The surface that the binder covers is the start of the target's chain: a loop at the N-terminus, the helix that follows, a short loop, and the near side of a second helix. The target is an oxidoreductase-like domain-containing protein from Burkholderiales, and the binder is a nanobody.

Target sequence: MISDDALQQWTPTERREAQALVRAVLDRARTLGVALSDPPPEPTNCCDSDCIGCVWEAYCGEVAYWRDESILRWTD

Starting nanobody sequence: EVQLVESGGGVVQPGGSLRLSCVASRIIVSYDDMAWYRQTPGNQRDWLATILSDGFPPYADSVKGRFTVSRDNAKNTVYLQMNSLRPEDTALYYCRDDDYEYWGQGTLVTVSS

Here is the predicted structure of the unmutated complex.
């Protein structure tokens, strides 16, 4: 199981990292029996002219925020 | 009992590279989440990188892009490849098994000109 240090300090910068962090947070909550809010929805559309980095940067930030709030539910 | 033995530390110039090894016994490293930490005198141990049991390796911001964690299942060994080393990377480096919460004894890395 991922350590608290890694879970707290991981900063996702791309799609695959954000997806892995969501899984890690959900797995920890399931093990602890803690209910969480829904994770941020994954974007389904890209920017019209360039999809690299635009929607996924925002998603990474949302996942990091959701991770921080989730950790507070099982730590005080 | 679980044993983790780090090796590969030494003295290196800024900009240099080192590869640390963590050889495990009484566990199978590919089944566990394995991590690297470092510690300077008077401070707590800082998390650097983890290699999850599924092989995905999250990194701390301070080392992302410079350090790479990997494992060799045949040798039951986890590696930390450190590139572009800086004087602030000078520390005692520890391997940890996150599932058993067991620490190695550490290997010293010194980066100085």
């Amino acid at each position: 199981m991922i350590s608290d240090d890694a879970l707290q300090q991981w900063t996702p910068t791309e799609r695959r990292e954000a997806q892995a962090l969501v899984r890690a947070v959900l797995d920890r909550a399931r093990t602890l029996g803690v209910a969480l809010s829904d994770p941020p929805p994954e974007p389904t559309n890209c920017c019209d002219s360039d999809c690299i980095g635009c929607v996924w940067e925002a998603y990474c930030g949302e996942v990091a925020y959701w991770r921080d709030e989730s950790i507070l539910r099982w730590t005080d | 009992e679980v044993q983790l033995v780090e090796s590969g530390g030494g003295v290196v110039q800024p900009g240099g590279s080192l590869r640390l090894s963590c050889v495990a016994s009484r566990i199978i490293v590919s089944y566990d989440d394995m991590a690297w930490y470092r510690q300077t005198p008077g401070n707590q141990r800082d998390w650097l990188a983890t290699i999850l049991s599924d092989g995905f390796p999250p990194y701390a911001d301070s080392v992302k892009g410079r350090f790479t964690v990997s494992r060799d299942n045949a040798k039951n060994t986890v590696y930390l490849q450190m590139n572009s080393l800086r004087p602030e990377d000078t520390a005692l480096y520890y391997c940890r098994d996150d599932d058993y919460e067991y620490w190695g004894q550490g290997t010293l890395v010194t980066v100085s000109s």

Residues are numbered sequentially along each chain, not by an antibody scheme. All structures and outcomes here come from computational prediction, not from laboratory measurement, so whether any design really binds is unknown.

In the starting model, the nanobody's D33 (CDR1) and D99 (CDR3) hydrogen-bond to the backbone of the target's first residues, and D98 (CDR3) lies against target S3. L52 (CDR2) rests on I2, while F56 and P58 (CDR2) meet W10, with F56 also reaching E17 and A20. From the framework, Y37 and W47 contact the first helix, D61 hydrogen-bonds to T11, and K64 forms a salt bridge with E17. This design is the first reference; each variant is compared with the reference of its moment.

## D to F at position 99

This CDR3 substitution replaces an acid whose side chain hydrogen-bonds to the backbone of target M1. Relative to the reference, D to F at position 99 is predicted to bind worse, and D99 is kept. The model gives F99 no reliable placement, so its contacts cannot be read. Phenylalanine's side chain cannot hydrogen-bond, which likely costs the link to M1.

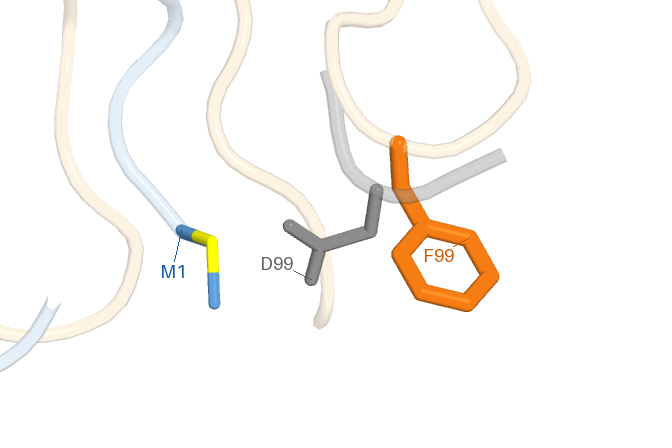
Close-up of D to F at position 99, with the old side chain in gray, the new one in orange and target residue M1 in blue. In every panel, a dashed line is a polar contact in that particular model; the text goes by what most predictions agree on, which may be fewer bonds.

## D to F at position 33

In CDR1, D33 hydrogen-bonds to the backbone of target M1 and I2 and also lies against M1. Substituting F is expected to weaken binding, so the reference stands. The position of F33 is again too uncertain to interpret. A plausible reason is that a large nonpolar ring replaces a small charged group that was satisfying polar backbone.

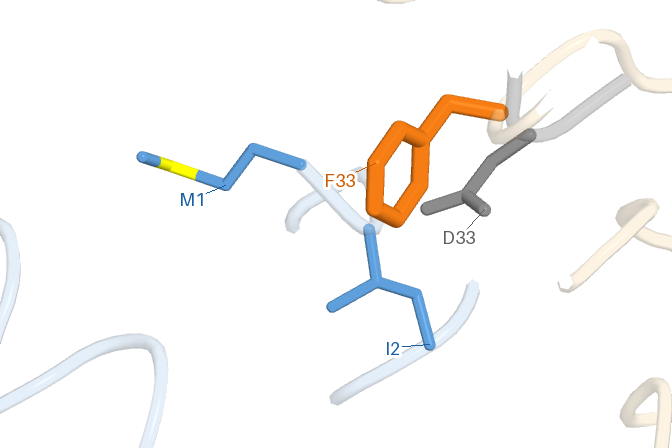
Close-up of D to F at position 33, with target residues M1 and I2.

## P to A at position 58

P58, in CDR2, sits against the target's W10. It seems that the P to A variant is predicted to bind the target more strongly than the reference, and A58 is carried forward. A58 still touches W10, and D33 now also contacts I2. Alanine is smaller but still nonpolar, which may let the surrounding contacts settle better.

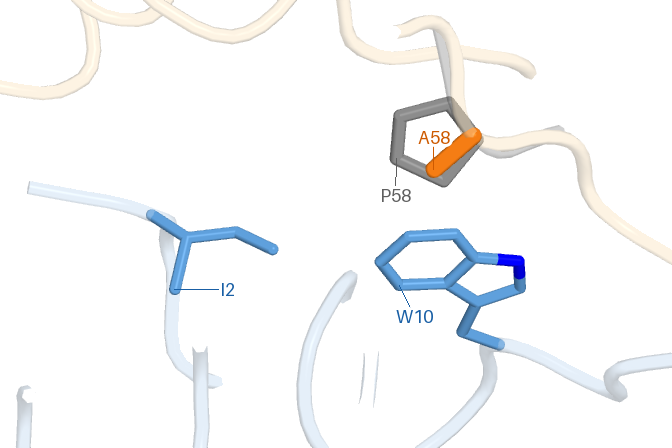
Close-up of P to A at position 58, with target residues I2 and W10.

## L to V at position 52

L52, also in CDR2, covers the side chain of target I2. The predicted interface of the L to V variant is likely far worse than that of the reference, which keeps L52. V52 has no dependable placement in the model. Valine is just as nonpolar but shorter, so it probably fills the space beside I2 less well.

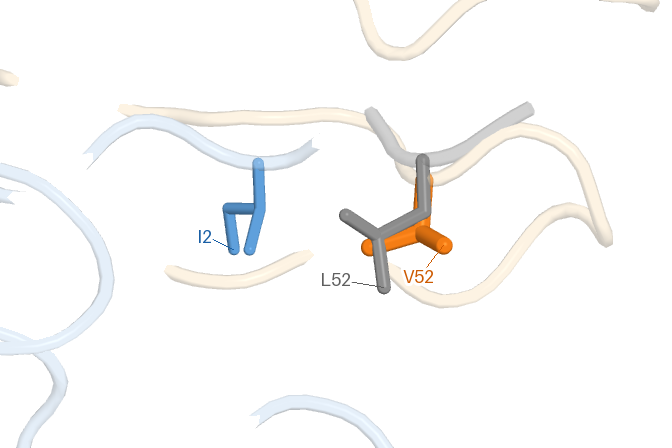
Close-up of L to V at position 52, with target residue I2.

## S to T at position 53 and A to P at position 58

Two CDR2 substitutions come together here. S53 has no lasting contact with the target; A58 lies on W10, and the change restores proline there. Relative to the reference, the pair is predicted to bind worse, and both residues revert. T53 still makes no steady contact and P58 still meets W10, but D33 loses I2 and F56 loses W10 and A20. The pair cannot be separated, though the earlier predicted gain from P to A at position 58 suggests that proline contributes to the loss.

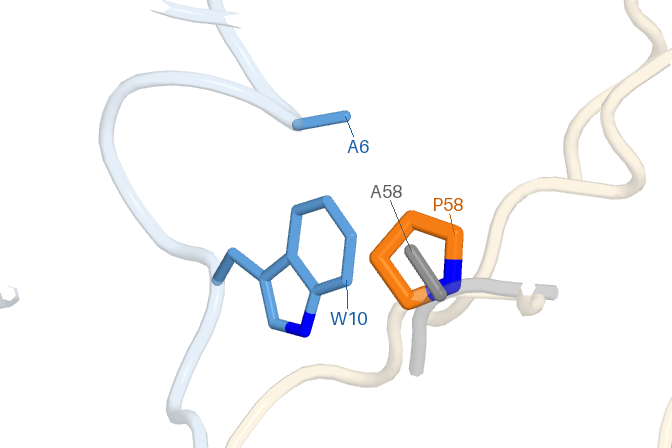
Close-up of A to P at position 58, with target residues A6 and W10.

## D to Y at position 33

D33 now hydrogen-bonds to the backbone of M1 and I2 and touches both residues. Substituting Y is expected to weaken binding, so D33 stays. Y33 keeps contact with M1 and I2 and gains a hydrogen bond to target D27, but the backbone hydrogen bonds disappear. Y37 and W47 also lose D5, and K64 its hydrogen bond to the backbone of T11. A bulky, uncharged ring seems a poor exchange for the compact acid.

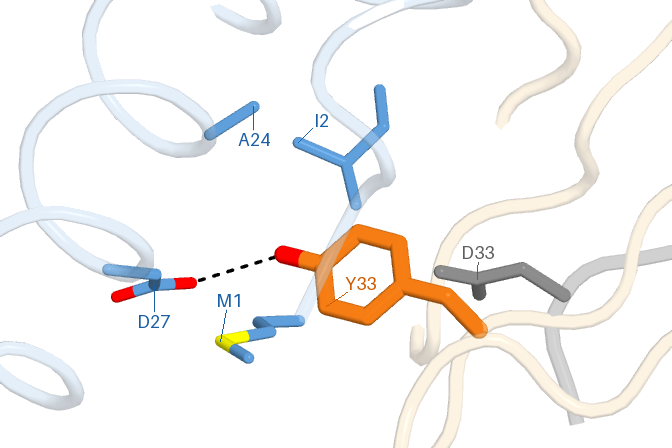
Close-up of D to Y at position 33, with target residues M1, I2, A24 and D27.

## D to S at position 33 and P to I at position 57

The first substitution again alters the D33 contacts with M1 and I2; the second, in CDR2, replaces a proline that only grazes W10. It seems that the double variant is predicted to bind the target less strongly than the reference, and neither change is kept. S33 retains the backbone hydrogen bonds but loses its contact with I2, and I57 has no lasting contact. W47 loses D5 and K64 the backbone of T11. Serine lacks the acid's charge, which may matter, but the two effects are not isolated.

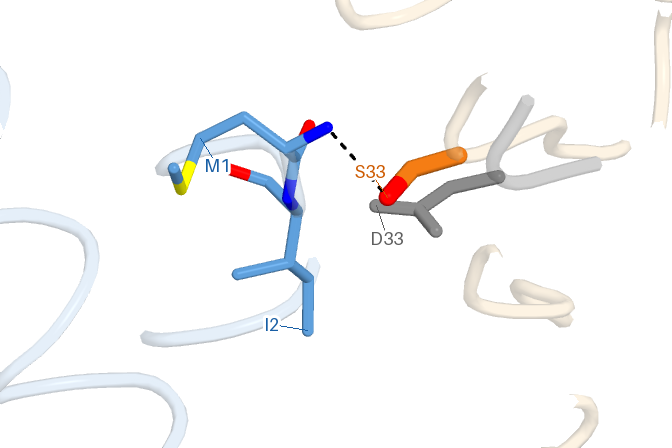
Close-up of D to S at position 33, with target residues M1 and I2.

## Y to N at position 59 and D to I at position 99

Y59, at the end of CDR2, lightly touches W10 and T11, while D99 hydrogen-bonds to the backbone of M1. The predicted interface of this double variant is likely far worse than that of the reference, which is retained. Neither new side chain can be placed with confidence. Isoleucine cannot replace the acid's hydrogen bond, a likely part of the loss, but the share due to N59 is unknown.

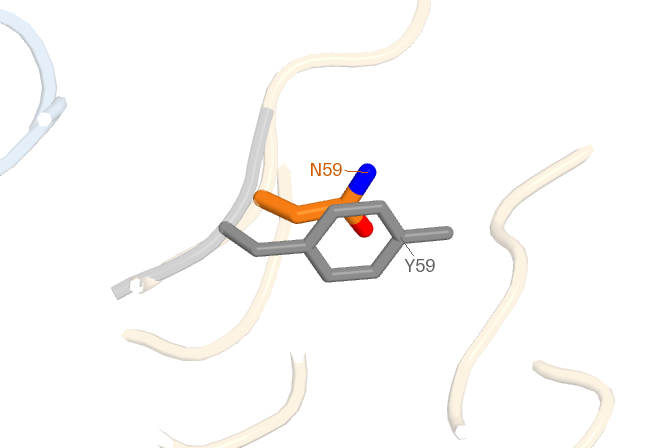
Close-up of Y to N at position 59, with no target residue near enough to be drawn.

## D to L at position 98

D98, in CDR3, hydrogen-bonds to the backbone of target S3 and lies against that residue. Relative to the reference, D to L at position 98 is predicted to bind far worse, and D98 remains. No trustworthy contacts emerge for L98. Leucine is nonpolar and its side chain cannot form the hydrogen bond to S3, which probably explains much of the loss.

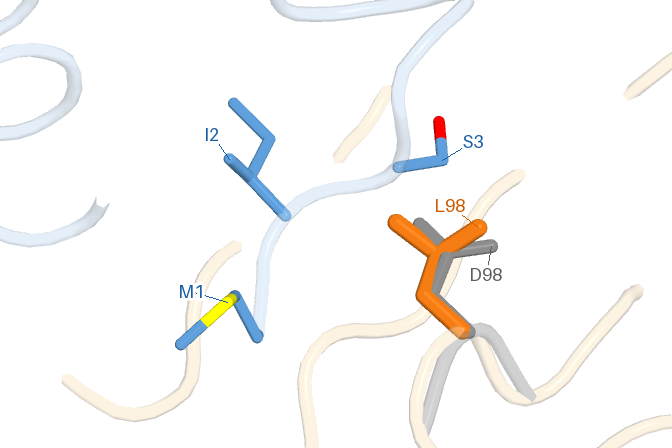
Close-up of D to L at position 98, the variant laid onto the earlier design's pose, with target residues M1, I2 and S3.

## D to F at position 33 and F to I at position 56

D33 holds the backbone of M1 and I2, while F56 covers W10, R16, E17 and A20. Making both substitutions is expected to weaken binding, so the reference is unchanged. Neither F33 nor I56 has a settled position. Loss of the acid at position 33 is a likely contributor, since F alone there was also predicted to be worse; what I56 does by itself remains open.

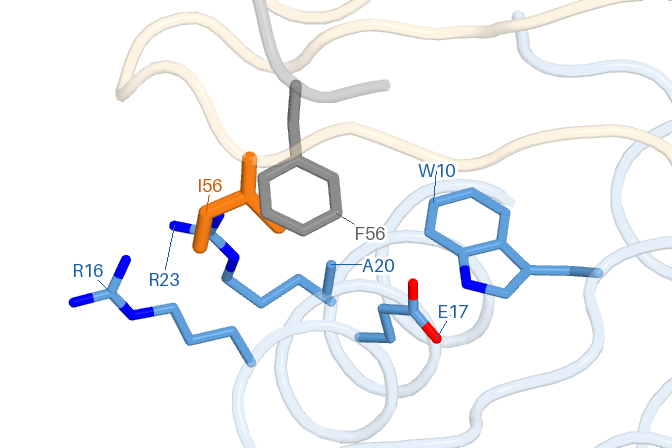
Close-up of F to I at position 56, with target residues W10, R16, E17, A20 and R23.

## G to D at position 55

G55 lies in CDR2 without steady contact with the target. It seems that the G to D variant is predicted to bind the target about as strongly as the reference, and G55 is kept. D55 makes no steady contact either, which fits the absence of a clear effect.

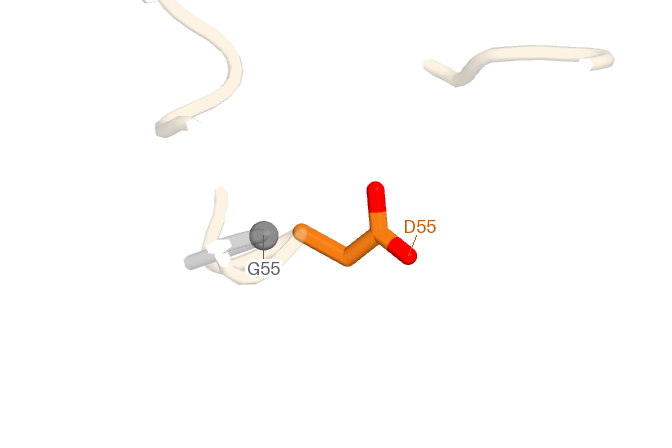
Close-up of G to D at position 55, with no target residue near enough to be drawn.

## F to V at position 56

F56 spans W10, R16, E17 and A20 on the target. The predicted interface of the F to V variant is likely better than that of the reference, and V56 is carried forward. V56 touches the same four residues. D54 gains a salt bridge with R23 and Y59 a backbone-to-backbone hydrogen bond with T11, while D33 loses its contact with M1. The smaller nonpolar side chain may simply fit this surface with less crowding.

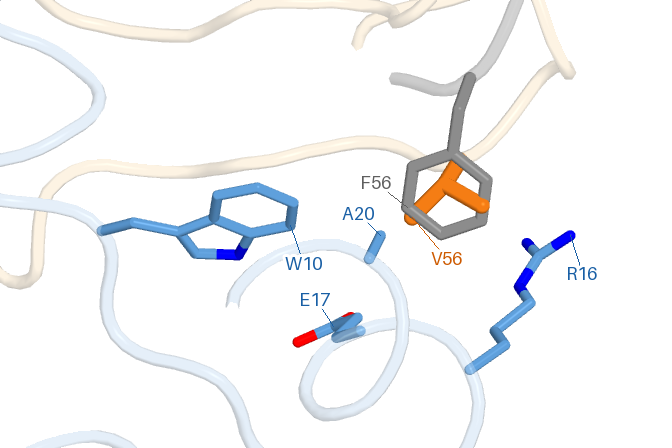
Close-up of F to V at position 56, with target residues W10, R16, E17 and A20.

## D to Y at position 33, with V56 in place

The same substitution is now made in the new reference, where D33 hydrogen-bonds to the backbone of M1 and I2 and touches I2. Relative to that reference, it is predicted to bind worse, so D33 stays. Y33 touches M1 and I2 without the backbone hydrogen bonds. D61 gains T11 and D98 gains S3, but Y37 loses its hydrogen bond to S3 and L52 its contact with I2. As before, tyrosine's bulk and missing charge are the likely drawback.

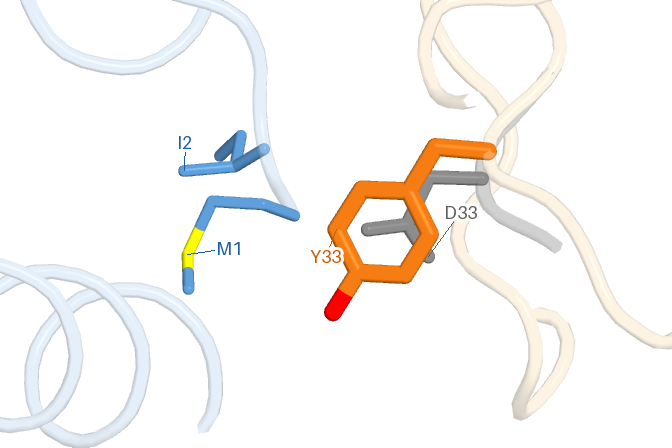
Close-up of D to Y at position 33 in the V56 background, with target residues M1 and I2.

## D to T at position 33 and A to G at position 58

One substitution alters D33 and its backbone hydrogen bonds; the other removes the A58 side chain that rests on W10. Together they are expected to weaken binding, and neither is kept. T33 touches only I2, and G58 barely reaches W10. T50 gains W10 and D61 gains T11, but L52 loses I2. Losing the acid's charge and alanine's small nonpolar surface could each contribute; the pair does not tell them apart.

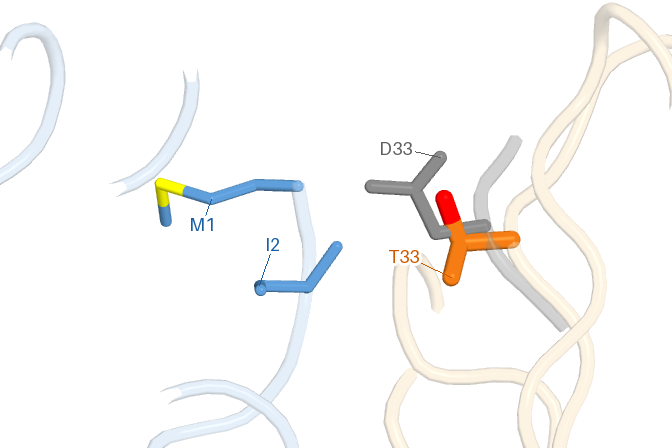
Close-up of D to T at position 33, with target residues M1 and I2.

## V to E at position 56

V56 lies on W10, R16, E17 and A20. It seems that the V to E variant is predicted to bind the target far less strongly than the reference, so V56 remains. E56 cannot be placed reliably. A charged side chain suits W10 and A20 poorly and would probably be repelled by E17, despite the nearby R16.

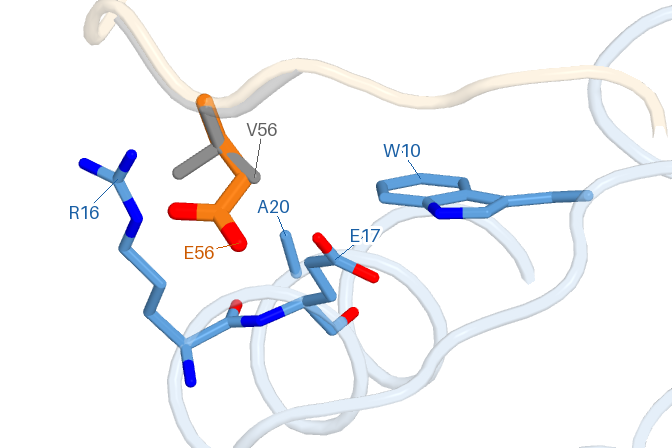
Close-up of V to E at position 56, the variant laid onto the earlier design's pose, with target residues W10, R16, E17 and A20.

## D to S at position 54 and P to V at position 57

D54 forms a salt bridge with target R23, and P57 lightly touches W10, R16 and E17; both are in CDR2. The predicted interface of this double variant is likely far better than that of the reference, and both substitutions are carried forward. S54 has no steady contact, and V57 only brushes W10 and E17. D33 regains M1, D61 gains T11 and D98 gains S3, while V56 loses A20, Y59 its backbone hydrogen bond with T11 and K64 its hydrogen bond to the T11 backbone. The contacts do not clearly explain so large an effect, nor which substitution drives it.

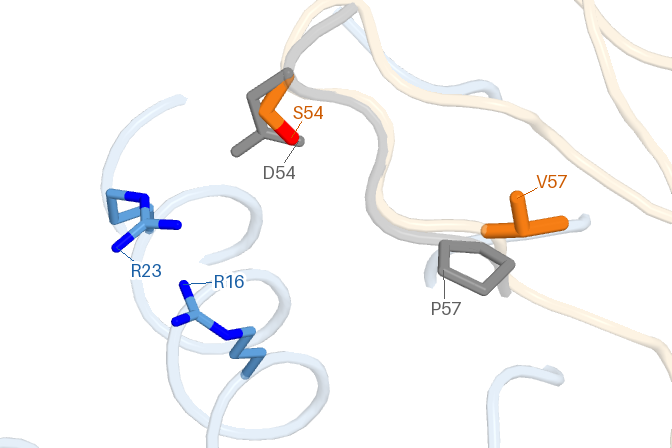
Close-up of P to V at position 57 and D to S at position 54, with target residues R16 and R23.

## What this target wants from a binder

The overall best design is this latest reference, carrying S54, V56, V57 and A58, and it is predicted to bind far better than the starting nanobody.

Best nanobody sequence: EVQLVESGGGVVQPGGSLRLSCVASRIIVSYDDMAWYRQTPGNQRDWLATILSSGVVAYADSVKGRFTVSRDNAKNTVYLQMNSLRPEDTALYYCRDDDYEYWGQGTLVTVSS

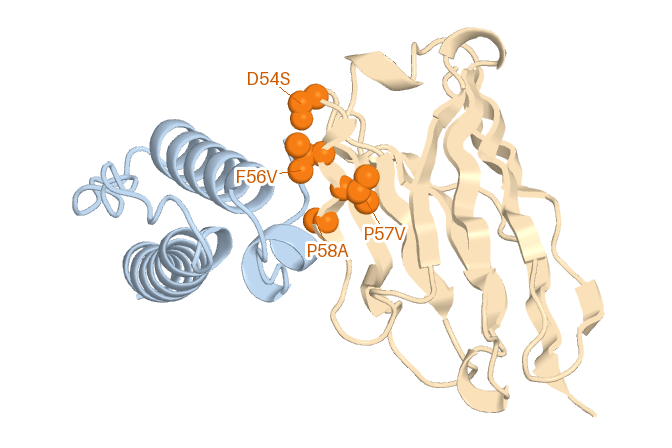
The whole complex, with the target in pale blue, the nanobody in pale orange and the side chains that differ from the start as orange spheres.

The predictions favor acids facing the target's first residues. At position 33, variants with F, Y, S or T are all predicted to be worse than those with D, although S and T were tried only alongside other changes. D98 and D99 look similarly valuable: each holds target backbone, and the nonpolar replacements tried there are all predicted to weaken binding, though isoleucine at 99 came with a second change.

Around I2 and W10, the predictions favor nonpolar side chains of the right size. Leucine suits position 52, where even valine is predicted to fall well short. Valine at position 56 is preferred to phenylalanine, and glutamate there is best avoided. Alanine at position 58 is preferred to proline, while glycine appeared only in a pair predicted to be weaker.

S54 and V57 are favored as a pair, with their separate roles unresolved; the salt bridge to R23 does not appear essential in that setting. Position 55 appears tolerant. Y37, W47, D61 and K64 also contact the target in the best model, but none was varied, so their importance is inferred from contacts alone.